Student: The target is release factor glutamine methyltransferase from Pseudomonadota: MKRINRVNIQQALHHANEQLGTSSPSPLLDAQILLSFVLHCNSAHLIAWPDKTLNEEQLSRYLLLVKQRNRGHPVAHLTGTKEFWSLDFFVDNSTLIPRPETETLIEFTLDNFSENKRLKLLDMGTGSGAIAISIASERAEWEIIACDISEQALVLANKNSLFHQTKNISLINSDWFSNIKDNNFDIIISNPPYIETDDPHLSQGDVRFEPASALTAGETGMDDIEQLCSQAKGYLTKGGTLIIEHGYNQKQKVFDCFTKNSFEKIEQKQDLSGHVRMTVGKRKL

The starting binder is: MSKEKRKQKIAVIARAIKRVQNKLVNLIFELKFSGDKEDAEIAAELFEVEKELEKAKKFLESLLEQ

Every structure and binding outcome here is a computational prediction, not an assay result.

Could the binder edits p.Gln8Phe + p.Phe33Leu weaken the interaction with the target?

Tutor: Yes, they are predicted to weaken it. In the binder's first helix, Gln8 rests against target Ala140, and Phe33 against target Leu13, His14 and Leu28. The mutant cannot be placed reliably. Leucine may cover that largely nonpolar patch less well than a ring, but either edit could be responsible. Both are dropped.

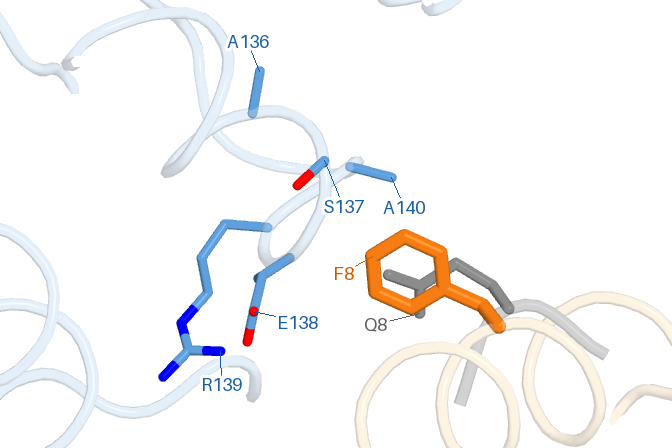
The edit p.Gln8Phe beside target Glu138 and Ala140, with the old side chain gray, the new one orange and target residues blue. Only one of the repeated predictions is pictured each time, with dashes for its possible hydrogen bonds; the text goes by what most predictions agree on, which may be fewer bonds.

Student: Does p.Asn22His + p.Ile28Gln do anything to binding at all?

Tutor: Yes, it weakens predicted binding, so the parent sequence stays. In the first helix, binder Asn22 hydrogen-bonds to target Glu83, and binder Ile28 leans on target Ile47. Polar glutamine may suit that greasy partner poorly, though the mutant's position is too uncertain to tell.

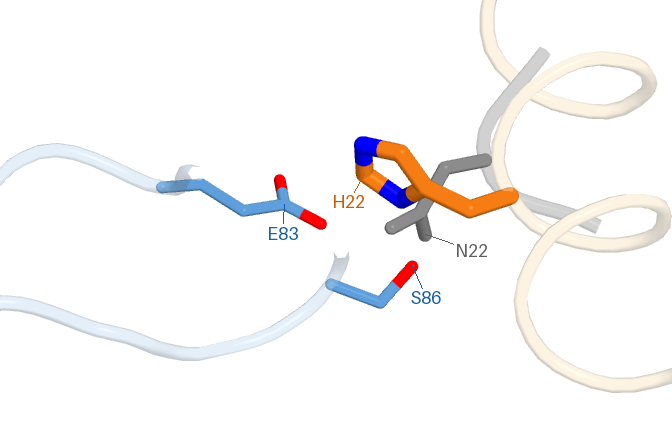
The edit p.Asn22His near target Glu83 and Ser86.

Student: Any binding penalty from p.Arg15Met + p.Glu30Arg?

Tutor: Yes, a predicted penalty, and neither first-helix edit is kept. Binder Arg15 donates a hydrogen bond to the backbone of target Ser137, which methionine's side chain cannot do, while binder Glu30 only grazes target Leu28. Without a dependable model of the mutant complex, the cause remains open.

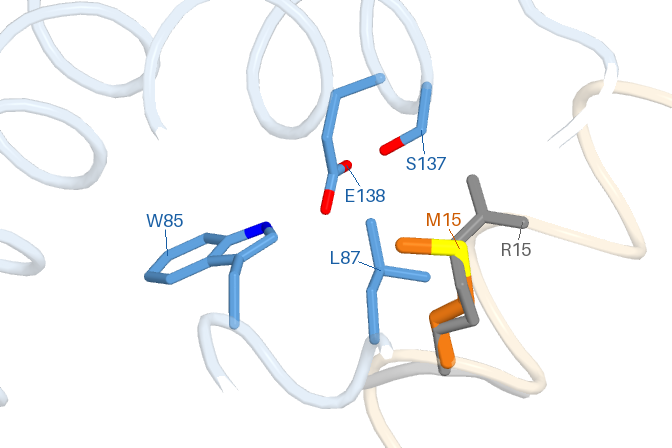
The edit p.Arg15Met among target Trp85, Leu87, Ser137 and Glu138.

Student: Any binding benefit from p.Arg15Ile + p.Glu50Arg?

Tutor: None. The pair is a predicted liability and is discarded. Isoleucine also cannot supply the side-chain bond to target Ser137. The other edit reverses a charge in the binder's second helix, where Glu50 just brushes target Ala44. Either might matter, as no trustworthy binding arrangement emerges.

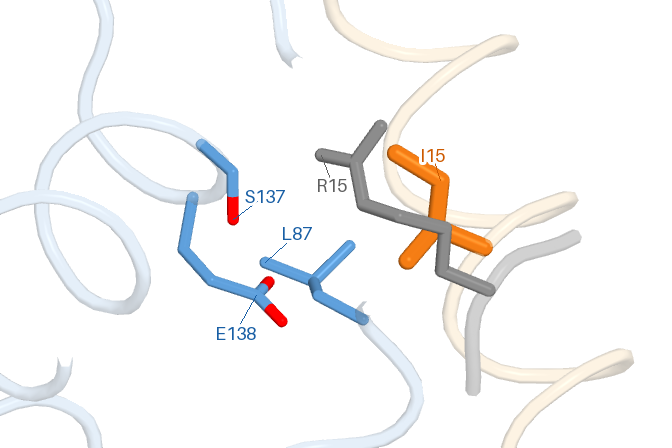
The edit p.Arg15Ile with target Leu87, Ser137 and Glu138.

Student: Could p.Gln8His + p.Asn22Ile weaken the interaction?

Tutor: Unlikely; it is expected to strengthen it, and this mutant becomes the parent sequence. Where binder Gln8 touched target Ala140, His8 lies against target Glu138 and hydrogen-bonds to its backbone. Binder Ile22 trades the hydrogen bond to target Glu83 for packing against Glu83 and Ser86. Binder Lys18 also gains a hydrogen bond to target Ser86 as binder Arg19 loses one. Neither edit can take the credit alone.

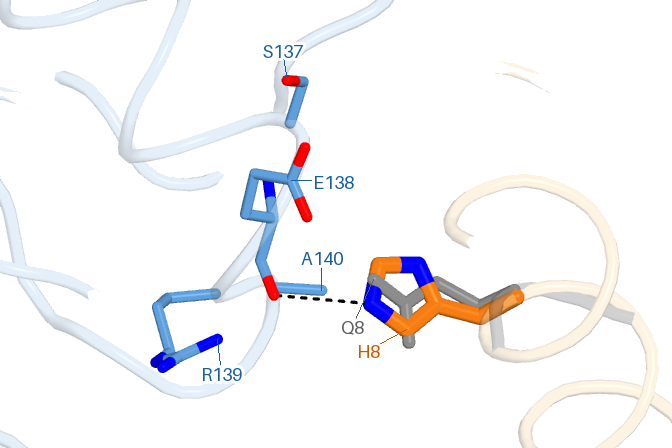
The edit p.Gln8His beside target Glu138 and Ala140.

Student: Does p.Glu50Tyr do anything to binding at all?

Tutor: Yes, it strengthens modelled binding and is carried forward. Glutamate hardly reaches target Ala44, whereas tyrosine settles against it. A broad aromatic ring is plausibly a better partner for alanine's methyl group than a charged carboxylate.

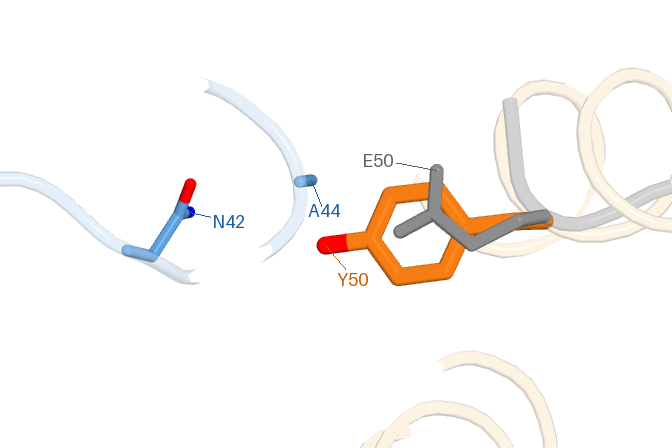
The edit p.Glu50Tyr near target Asn42 and Ala44.

Student: Any binding penalty from p.Asn26Asp + p.Tyr50Glu?

Tutor: Yes, a computed penalty, so the parent sequence stands. Binder position 26, in the first helix, hydrogen-bonds to target Gln32 as either asparagine or aspartate. Restoring binder Glu50 undoes the packing on target Ala44, making that the likelier cause, although aspartate's charge could contribute.

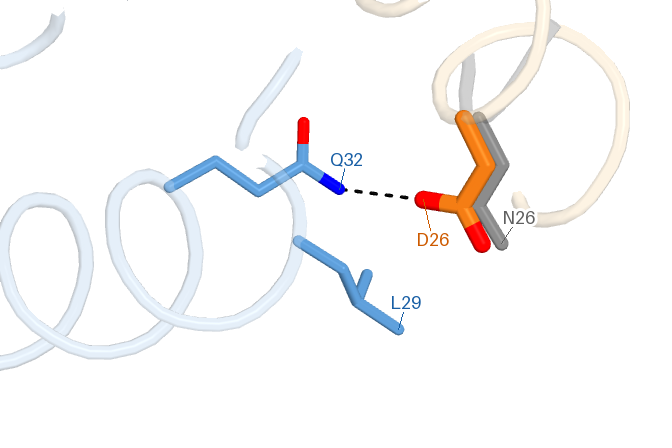
The edit p.Asn26Asp with target Leu29 and Gln32.

Student: Any binding benefit from p.Phe29His + p.Phe33Trp?

Tutor: None. It's a predicted liability, and both edits are dropped. Binder Phe29, in the first helix, nestles among target Leu13, Leu28, Gln32, Ser43, Leu46 and Ile47. Histidine hydrogen-bonds to Gln32 and Ser43 but loses the leucines. Binder Trp33 keeps phenylalanine's contacts and adds target His14. Elsewhere, binder Asn26 loses its bond to target Gln32, and binder Phe47 leaves target Ala44. The new polar bonds may not repay the lost hydrophobic burial.

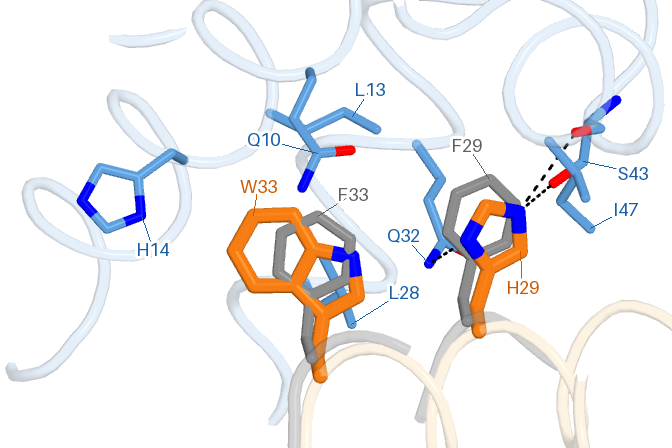
The edits p.Phe29His + p.Phe33Trp among target Leu13, His14, Leu28, Gln32, Ser43 and Ile47.

Student: Could p.Ile28Val weaken the interaction?

Tutor: Unlikely; predicted binding stays similar. Binder Val28 is one carbon smaller but still meets target Ile47, so either branched hydrophobic residue seems adequate. The parent sequence keeps isoleucine.

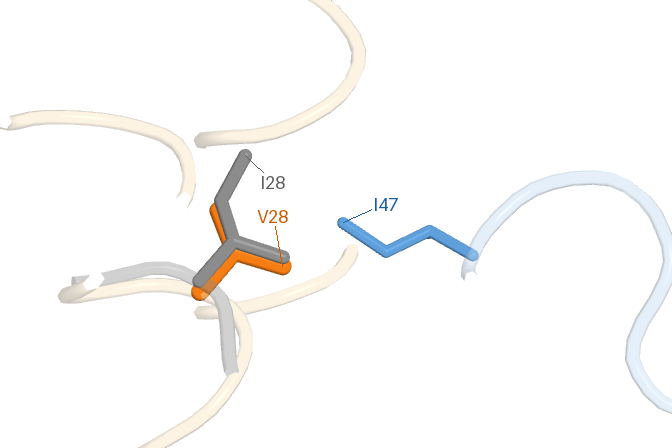
The edit p.Ile28Val beside target Ile47.

Student: Does p.Tyr50Lys do anything to binding at all?

Tutor: Yes, it greatly weakens predicted binding, so tyrosine stays. The ring that rests on target Ala44 is gone, and the binder no longer has a convincing placement. A flexible, charged side chain appears a poor substitute at this nonpolar contact.

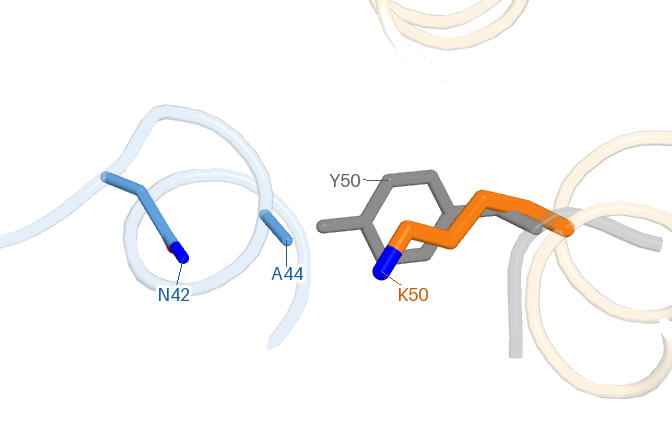
The edit p.Tyr50Lys near target Asn42 and Ala44.

Student: Any binding penalty from p.Arg15Gln + p.Glu30Pro?

Tutor: None; it's a predicted bonus, and both edits enter the parent sequence. Binder Gln15 leaves arginine's partner, target Ser137, to lie against target Ser86 and Leu87. Its amide can both donate and accept hydrogen bonds, and it bonds to Ser86's side chain and backbone. Binder Pro30, like glutamate, only skims target Leu28. Binder Lys32 now meets target Ile47, binder Phe33 exchanges target Leu28 for Gln10, and binder Asn26 loses its bond to target Gln32. Proline often strains helices, but its own effect is not isolated here.

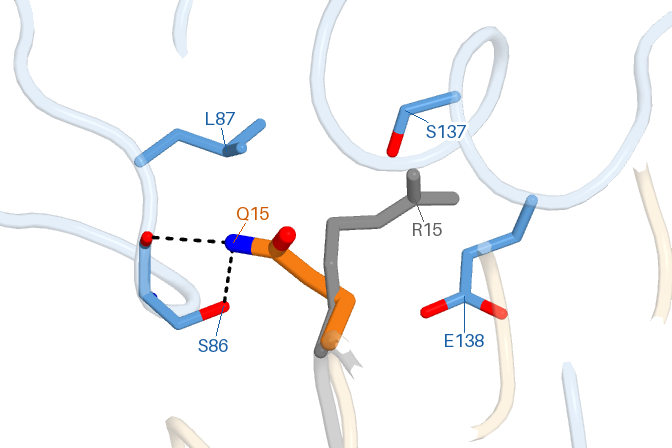
The edit p.Arg15Gln among target Ser86, Leu87, Ser137 and Glu138.

Student: Any binding benefit from p.His8Tyr + p.Phe33Tyr?

Tutor: None. It's a large predicted liability, and neither is kept. Binder Tyr8 retains histidine's current packing on target Glu138 and Ala140, adding hydrogen bonds to the target backbone from Ser137 to Ala140. Binder Tyr33 adds target Leu28 to Gln10 and Leu13. However, binder Gln15 loses its packing on target Ser86 and its bond to that backbone. These contacts don't readily explain so large a drop.

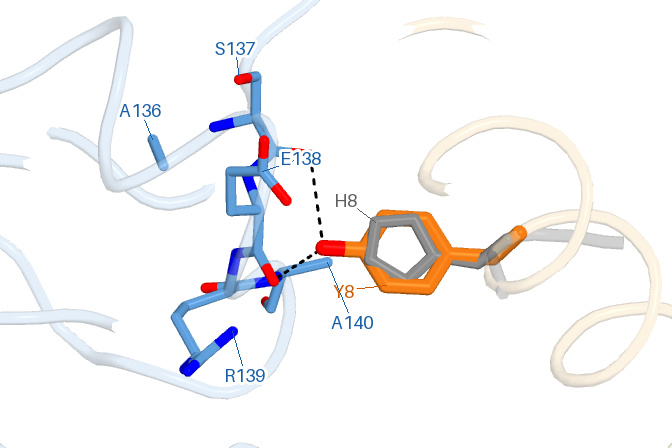
The edit p.His8Tyr beside target Ser137, Glu138, Arg139 and Ala140.

Student: Could p.His8Trp + p.Tyr50Arg weaken the interaction?

Tutor: Yes, it is predicted to weaken it severely, leaving the parent sequence unchanged. The new contacts cannot be assigned with confidence. Replacing the ring beside target Ala44 with a positive charge echoes the lysine mutant, though bulky tryptophan might also fit poorly by target Glu138 and Ala140.

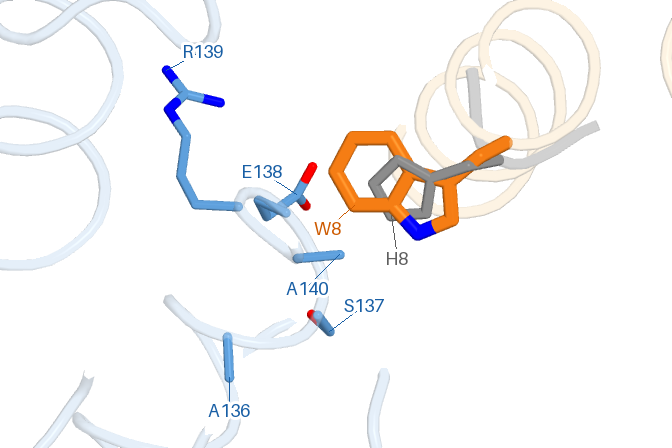
The edit p.His8Trp near target Glu138 and Ala140.

Student: Does p.Lys7Leu + p.Asn26Gly do anything to binding at all?

Tutor: Yes, it strengthens computed binding, and both first-helix edits are kept. Binder position 7 makes no lasting target contact before or after. Binder Asn26 by now only grazes target Leu29 and Gln32, and glycine engages neither, while binder Lys32 loses target Ile47. The contacts do not explain the gain.

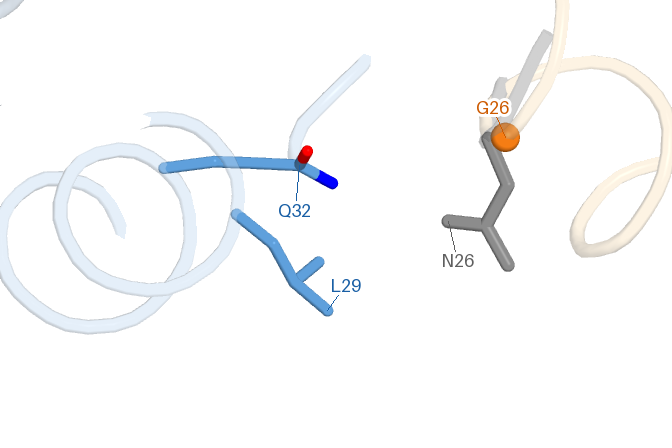
The edit p.Asn26Gly with target Leu29 and Gln32.

Student: Any binding penalty from p.Arg19Trp?

Tutor: Yes, a heavy predicted penalty, so arginine stays. In the first helix, binder Arg19 lies against target Trp85 and Ser86 and forms a salt bridge with target Glu138. Tryptophan touches target Trp85 and Glu103 but cannot pair charges. Binder Lys9 also loses its salt bridge to target Glu115, and binder Val12 its contact with Glu138. Binder His8 shifts from target Ala140 to Glu115, and binder Lys18 pairs with target Glu83. Arginine probably holds this stretch of helix in position.

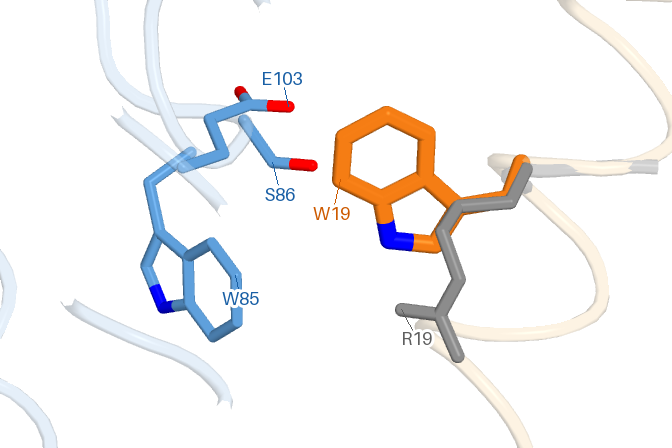
The edit p.Arg19Trp near target Trp85, Ser86 and Glu103, with the old binder laid onto the new pose.

Student: Which sequence is best overall?

Tutor: The one carrying p.Lys7Leu + p.Gln8His + p.Arg15Gln + p.Asn22Ile + p.Asn26Gly + p.Glu30Pro + p.Glu50Tyr. It has a confidently modelled interface and is predicted to bind far better than the start: MSKEKRLHKIAVIAQAIKRVQIKLVGLIFPLKFSGDKEDAEIAAELFEVYKELEKAKKFLESLLEQ

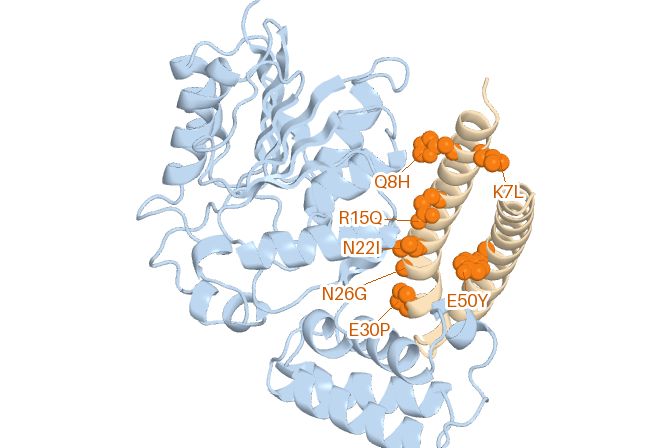
The whole final complex, with the target pale blue, the binder pale orange and side chains that differ from the start as orange spheres.

Student: What does this target want from a binder?

Tutor: The predictions favor hydrophobic side chains on one patch. Binder Phe29 and Phe33 cover the area around target Leu13, binder Val25, Phe47 and isoleucine or valine at 28 meet target Ile47, and binder Tyr50 rests on target Ala44.

On the more polar patch, they favor binder Arg19 and Lys9 pairing with target Glu138 and Glu115, and binder Gln15 and Lys18 hydrogen-bonding to target Ser86. Binder His8, Val12 and Ile22 pack alongside, though the support for His8, Gln15 and Ile22 comes only from paired edits.

They argue against a charge at binder position 50 or tryptophan at 19 and, less certainly, against larger rings at 8 or replacing Phe29 or Phe33. They favor preserving the hydrophobic packing and the Arg19 salt bridge over simply adding hydrogen bonds.